Biochemist: Which surface does this nanobody cover on the GIY-YIG domain-containing protein from Dickeya? Here are the starting sequences.

Target, possibly a single domain: MCKKAKFQPWINLTKRQDIAEKHLQGVYMIAMGDTAPADCHITNKSIIYIGETTNQTLGKRIRQFAVSAFNEKPGHSGGNTFRKNNKEEFGNVPETMLWVSVCPIPIDGICASAYIRYLERRQILKFVRAHDKLPRCNRK

Nanobody: QVQLQESGGGLVQAGGSLRLSCAASGNIFKYFLMGWYRQAPGKEREFVAAIFSGSTTNYADSVKGRFTISRDNAKNTVYLQMNSLKPEDTAVYYCASPVIDYWGQGTQVTVSS

This is the structural model for those sequences.
């Protein structure tokens, strides 16, 4: 578990049930486009959200994003931000325009939670260093 | 640094047409959502039209059937063809890539009755 974070290939958000290892905790990223992004690098400009989950699964957390983004439930701050931007800026795009990539972390306990939070902050920092701004739907 | 430059605004009579252009100083159009937005005096900025990297287009209901967004990736330019213009289309029109928070300076469109 000391290797660099490796993000899986992009899956359309509507097919999130097909995410490998969605039962694990970890880090994930959401991108927007009518085709999947060309690469899974954290510096891809198509990325609109970088998130993590500890104490619940990647599958559950990503569902919370989708429900907040498209079904007006307020359970996910990134999803809430996306919903606002979608209405105001993106033209009310459907869920098929979003893509998800996960980095599952198959370890448990307090050390895993600390590591996952560190990893997410590191990924956000890499994005910010590359672009001088947060992903469009991250507030911090 | 990418810059967006709008052009093609002006004064036109109701029922007339204008074509707005948005040129980028970089090769970004084929990778990102590009859109047109407008702001009339005393109103909030509103979405007009968007074109995505795979060429999917979306329009505000108020402009459907009258406005057409398109792009020329070789020229790094996005267009907004505005037909059947109405006085309520009067606004400053902005070209933007909102995902990466790049906005143009705006071009005035005035539709006289």
């Amino acid at each position: 578990m000391c290797k660099k974070a490796k993000f899986q290939p992009w899956i359309n958000l509507t097919k999130r049930q097909d995410i490998a290892e969605k039962h694990l905790q970890g880090v994930y990223m959401i991108a927007m486009g009518d085709t999947a992004p060309a690469d899974c690098h954290i510096t891809n400009k198509s990325i609109i959200y970088i998130g993590e989950t500890t104490n619940q699964t990647l599958g559950k957390r990503i569902r919370q994003f989708a429900v907040s983004a498209f079904n007006e439930k307020p359970g996910h701050s990134g999803g809430n931000t996306f919903r606002k931007n979608n209405k105001e800026e993106f033209g009310n795009v459907p869920e098929t325009m979003l893509w998800v990539s996960v980095c599952p972390i198959p370890i448990d306990g307090i050390c895993a939670s600390a590591y996952i939070r560190y990893l997410e902050r590191r990924q956000i920092l890499k994005f910010v260093r590359a672009h001088d701004k947060l992903p469009r739907c991250n507030r911090k | 640094q990418v810059q967006l430059q709008e052009s093609g605004g002006g004064l036109v009579q109701a029922g007339g047409s204008l074509r707005l252009s948005c040129a980028a100083s970089g090769n970004i159009f084929k990778y990102f959502l590009m859109g047109w937005y407008r702001q009339a005096p005393g109103k909030e900025r509103e979405f007009v039209a968007a074109i995505f990297s795979g060429s999917t287009t979306n329009y505000a209901d108020s402009v459907k059937g009258r406005f057409t967004i398109s792009r020329d990736n070789a020229k790094n330019t996005v267009y907004l063809q505005m037909n059947s213009l109405k006085p309520e289309d009067t606004a400053v029109y902005y070209c933007a890539s909102p995902v990466i928070d790049y906005w143009g300076q705006g071009t005035q469109v005035t539709v006289s009755s």

Structural biologist: It covers target loops around D34, K45 and K133, plus a helical patch at E89 and F90. Numbering is sequential along each chain, not an antibody scheme. All structures and binding outcomes here are predictions, with no measurements behind them.

Biochemist: What happens when the binder gets F52W+T57A+P98I+I100L?

Structural biologist: In CDR2, F52 rests on target V93 and M97, while T57 has no steady partner. In CDR3, P98 meets target E89, F90 and R136, and I100's backbone bonds to target K133. The variant greatly underperforms in silico. No reliable pose emerges to explain why.

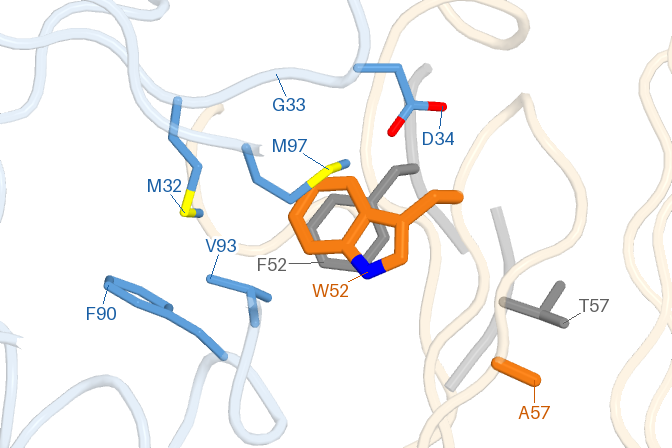
F52W+T57A near target V93 and M97, with old side chains gray, new ones orange and target residues blue. Only one of the repeated predictions is pictured each time, with dashes for its possible hydrogen bonds; only those that persist from model to model count as bonds in the text.

Biochemist: And F32L+L33Y+F52W+Y102W?

Structural biologist: Besides F52, this changes CDR1's F32, on target K45, and L33, on target F90, plus Y102, which grazes target K133. It comes out far behind in the prediction. Its placement is uncertain, so crowding by the larger rings is only a guess.

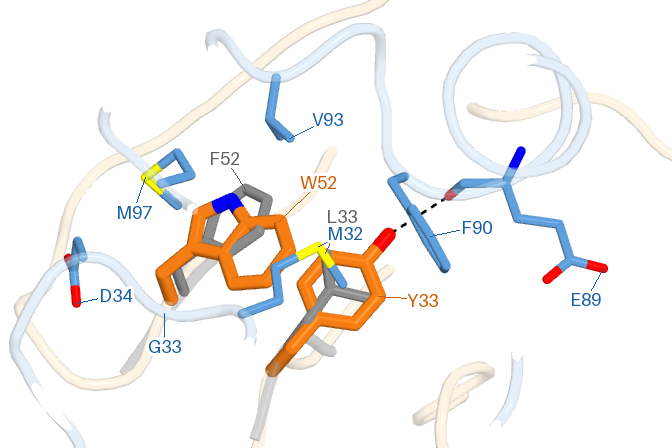
F52W+L33Y near target F90, V93 and M97.

Biochemist: What about F32I+L33Y+F52L+G54I?

Structural biologist: The newcomer is G54, whose backbone hydrogen-bonds to target D34. This is a much poorer predicted binder, without a dependable pose. Branched isoleucine may strain a turn that glycine allows.

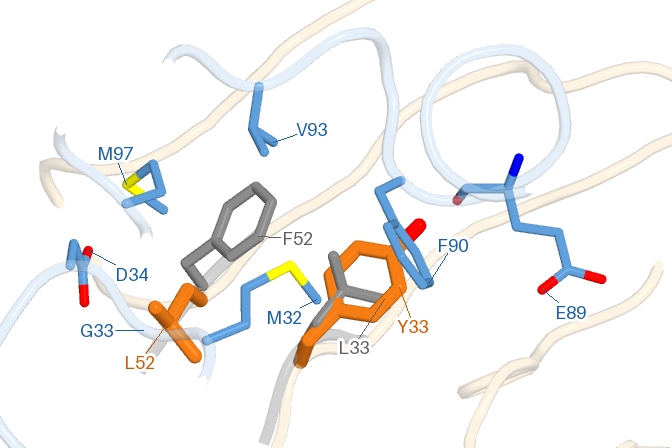
F52L+L33Y laid onto the parent's pose, near target F90, V93 and M97.

Biochemist: How does F52Y+S55N+T56I+Y102G fare?

Structural biologist: S55 and T56 both hydrogen-bond to target D34. The modelled interaction gets much weaker. Isoleucine lacks threonine's hydroxyl, but with no trustworthy pose I cannot assign blame.

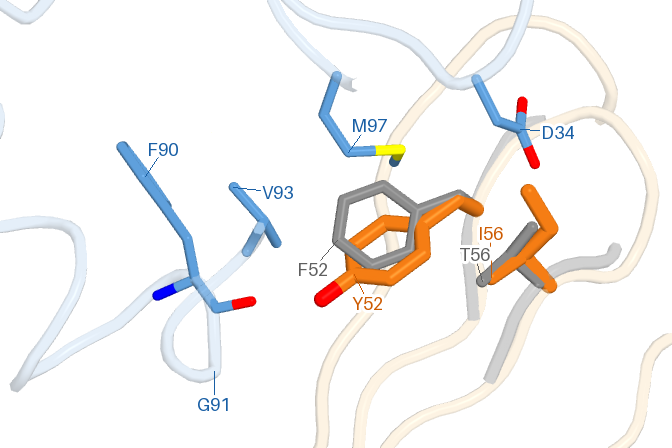
F52Y+T56I laid onto the parent's pose, near target D34, V93 and M97.

Biochemist: Next is Y31W+F32I+F52R+T56Y.

Structural biologist: Y31 brushes target S46; the others meet target K45, V93, M97 and D34. This is expected to be a weaker binder. The pose is unresolved, though arginine plausibly suits F52's greasy patch poorly.

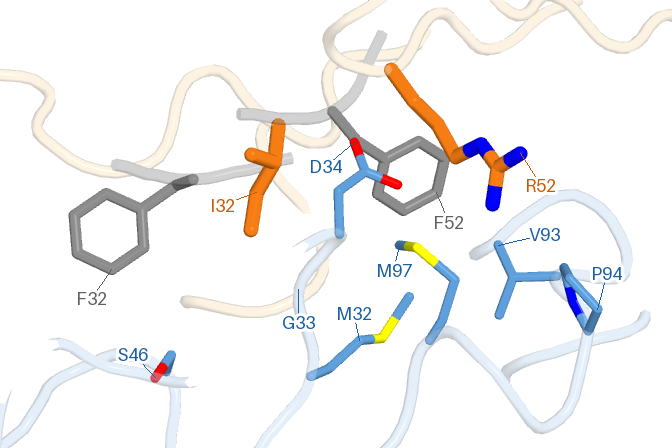
F52R+F32I near target S46, V93 and M97.

Biochemist: And Y31D+L33R+G54S+D101E?

Structural biologist: Y31, L33 and G54 lie by target S46, F90 and D34 respectively, and D101 leans on target K133. The variant falls far behind in the prediction. No credible pose shows which change matters.

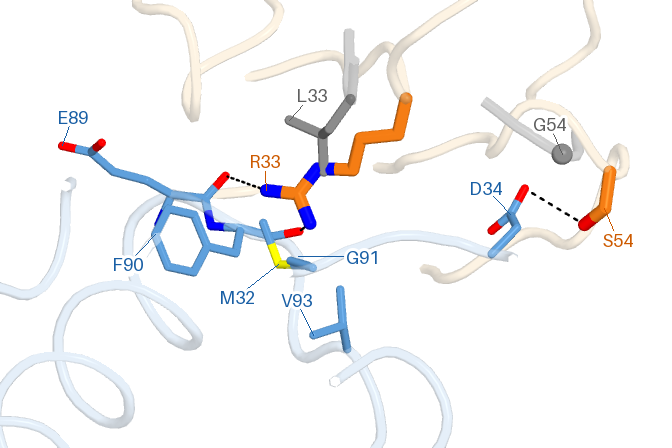
L33R+G54S near target D34, E89 and F90.

Biochemist: What does F52Y+T56Y+V99F+Y102N do?

Structural biologist: Alongside familiar positions, it replaces V99, which sits on target F90. It underperforms in silico. Y52 bonds to target F90's backbone and F99 reaches target M32, I48 and R136, but Y56 gives up the bonds to target D34, and P98 leaves target F90. Those losses may outweigh the gains.

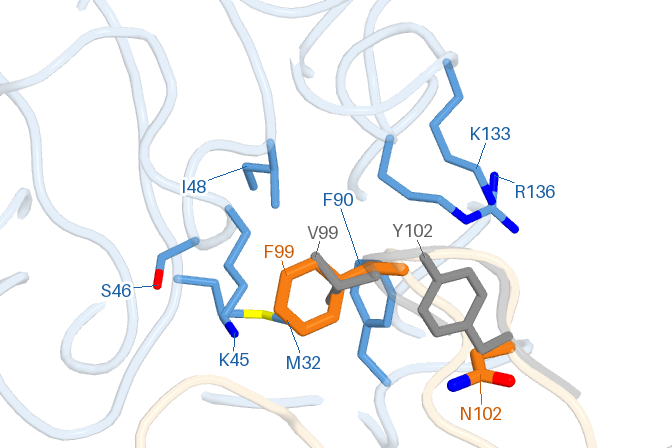
V99F+Y102N near target M32, I48, F90 and K133.

Biochemist: How about T56H+Y102E?

Structural biologist: T56 bonds to target D34, and Y102 skims target K133. Predicted binding is about level, so the starting design remains the parent. H56 trades target D34 for M97, while E102 forms a salt bridge with target K133, perhaps compensating.

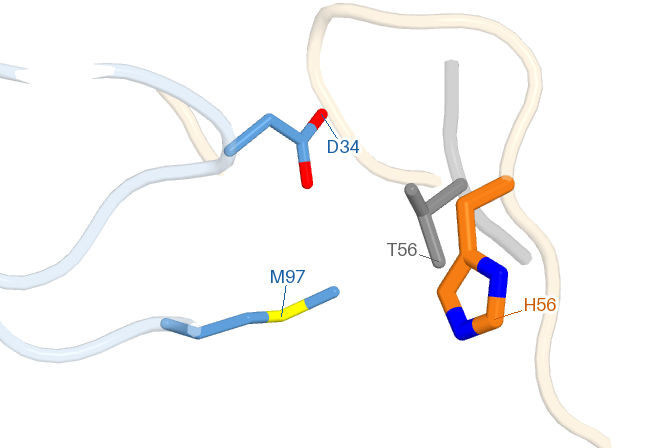
T56H near target D34 and M97.

Biochemist: And F32D+N58S?

Structural biologist: F32 lies against target K45, and N58 lightly touches target F90, G91 and V93. The pair greatly outperforms in silico and becomes the parent. D32 hydrogen-bonds to target S46, S58 bonds to target G91's backbone, and Y31 engages target K45, although S53 releases target D34. Smaller polar residues may fit these loops better, but neither change is tested alone.

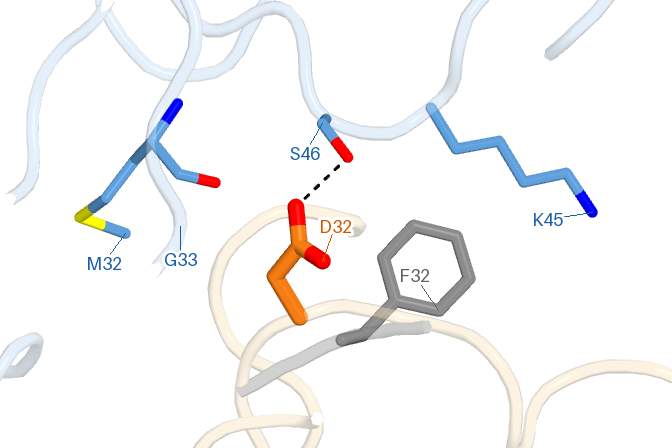
F32D near target G33, K45 and S46.

Biochemist: From there, S58A+P98V+V99I+D101P?

Structural biologist: S58 has that bond to target G91. P98 meets target E89, F90 and R136, V99 target I48 and F90, and D101 target K133. The modelled interaction gets stronger, and all the changes carry forward. A58 now simply rests on target G91. V98 keeps the backbone bond to target R136, I99 nestles against target M32, S46 and I48, and P101 lies on target K133 and R136. Closer nonpolar packing probably offsets the polar contacts lost, including binder R45's salt bridge to target E89.

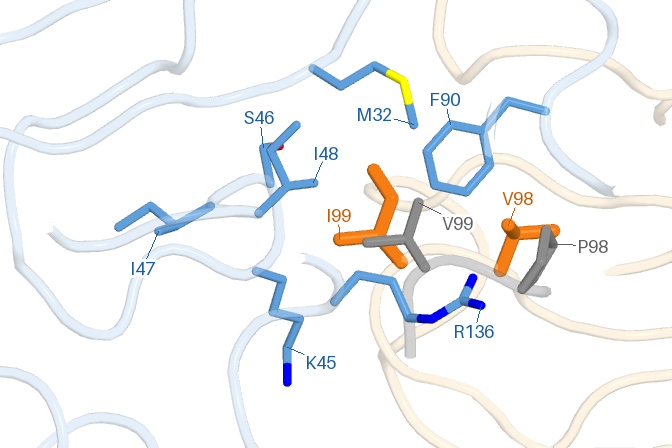
V99I+P98V near target M32, I48, F90 and R136.

Biochemist: What of D32P+G54S+A58N+I100L?

Structural biologist: D32 by now lacks a steady partner. G54 bonds to target D34, A58 touches target G91, and I100 meets target F127 and H131. This comes out ahead in the prediction and is the new parent. P32 sits against target K45 and S46, S54 adds a side-chain bond to target D34, and L100 also reaches target K45 and K133. The restored N58 stays on target G91. These gains may help together; G54S and I100L also appeared in losing steps, so context matters.

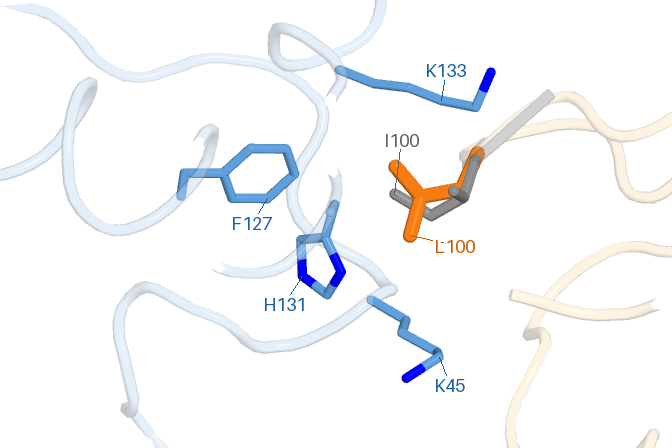
I100L near target K45, F127, H131 and K133.

Biochemist: Then F52Y+N58H+L100I+P101G?

Structural biologist: F52 now spans target M32, G33, D34, V93 and M97. N58 touches target G91, L100 target K45, F127, H131 and K133, and P101 target K133 and R136. It is expected to be a far weaker binder. Y52 bonds to target F90's backbone but loses target M32 through D34, H58 shifts to target V93, I100 leaves target F127 and K133, and G101 scarcely makes contact. Thinner packing is the likely cost.

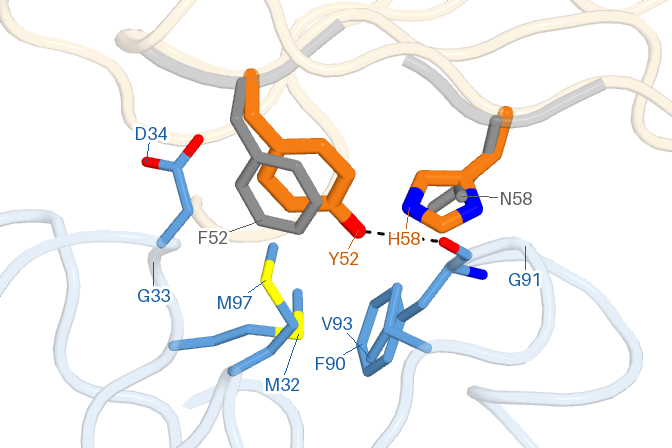
F52Y+N58H near target F90, G91, V93 and M97.

Biochemist: And Y31L+S54Y+N58D+L100I?

Structural biologist: Y31 rests on target K45 and S54 bonds to target D34, while N58 and L100 sit as just described. The variant underperforms badly in silico. With no convincing pose, the cause stays open.

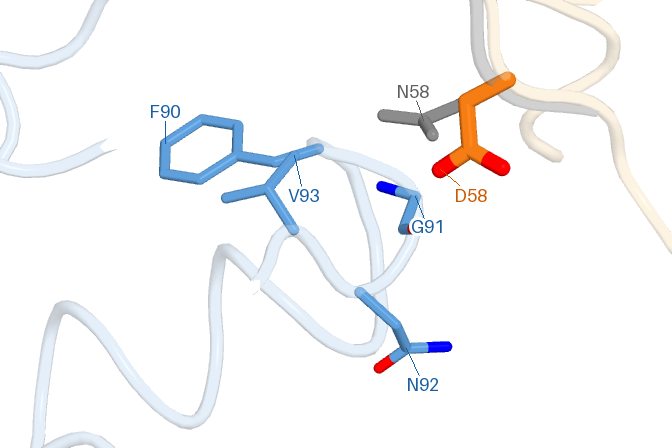
N58D laid onto the parent's pose, near target F90, G91 and V93.

Biochemist: How does S55G+V98I+I99V+P101D compare?

Structural biologist: S55 only grazes target D34. V98 and P101 meet target F90, K133 and R136, and I99 covers target M32, S46 and I48. The result is a much poorer predicted binder. I98 keeps its contacts, but V99 retains only target I48 and D101 only target K133. Undoing earlier changes at 99 and 101 may loosen CDR3.

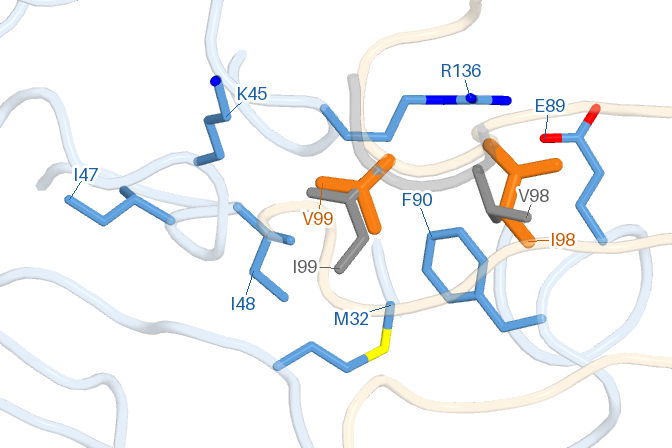
I99V+V98I near target M32, I48, F90 and R136.

Biochemist: What about K30S+P32Y?

Structural biologist: K30 brushes target K45, and P32 contacts target K45 and S46. The modelled interaction gets weaker. Yet S30 gains a hydrogen bond to target K45 and Y32 keeps proline's partners, so contacts do not explain it. Proline's rigidity might matter.

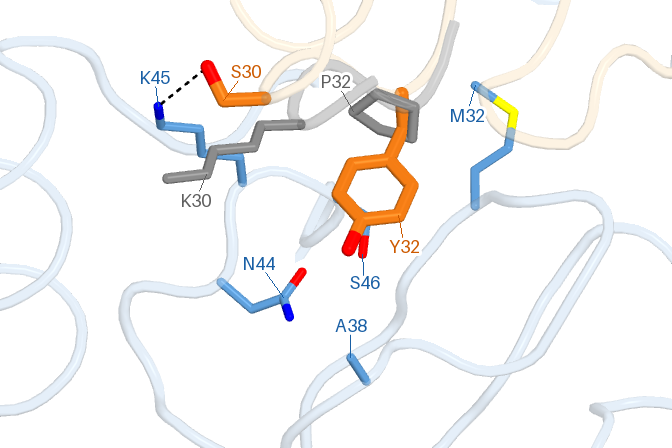
P32Y+K30S near target K45 and S46.

Biochemist: And Y31F+S55N+L100R+Y102F?

Structural biologist: Y31 and Y102 lean on target K45 and K133 respectively, S55 skims target D34, and L100 lies among target K45, F127, H131 and K133. This comes out far behind in the prediction. F31, N55 and F102 have no steady partners. R100 bonds to target H131 but leaves target F127 and brings positive charge near target K45, probably causing repulsion.

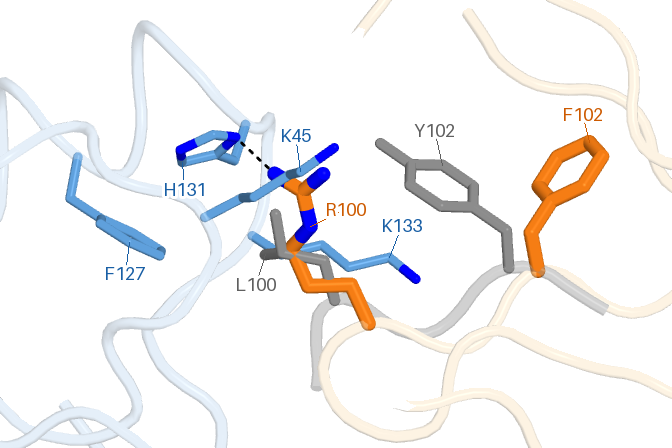
L100R+Y102F near target K45, F127, H131 and K133.

Biochemist: Which design is best overall?

Structural biologist: The parent made by D32P+G54S+A58N+I100L. It differs from the start by F32P+G54S+P98V+V99I+I100L+D101P and is a far better predicted binder, with a confidently modelled interface.

Its sequence is: QVQLQESGGGLVQAGGSLRLSCAASGNIFKYPLMGWYRQAPGKEREFVAAIFSSSTTNYADSVKGRFTISRDNAKNTVYLQMNSLKPEDTAVYYCASVILPYWGQGTQVTVSS

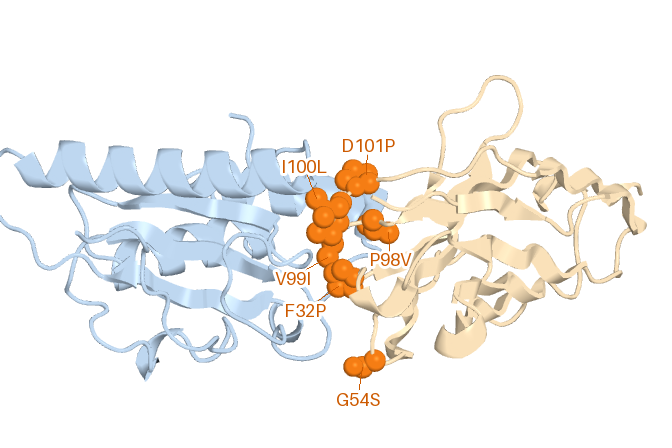
The final complex, target pale blue and binder pale orange, with side chains that differ from the start as orange spheres.

Biochemist: So what does this target want from a binder?

Structural biologist: The predictions favor a nonpolar CDR3: V98 on target F90, I99 against target M32 and I48, L100 by target F127 and H131, and P101 on target K133 and R136. In CDR2, they favor F52 over target V93 and M97, with small hydroxyl side chains at 54 and 56 for target D34. Compact P32 and aromatic Y31 cover target K45, while framework Y37 and F47 hold target E89 through G91. Position 58 accepts serine, alanine or asparagine.

They argue against replacing F52, bulky residues at 32 or 54, shrinking I99, and positive charge at 100. Since changes always came in groups, these preferences are inferences about combinations.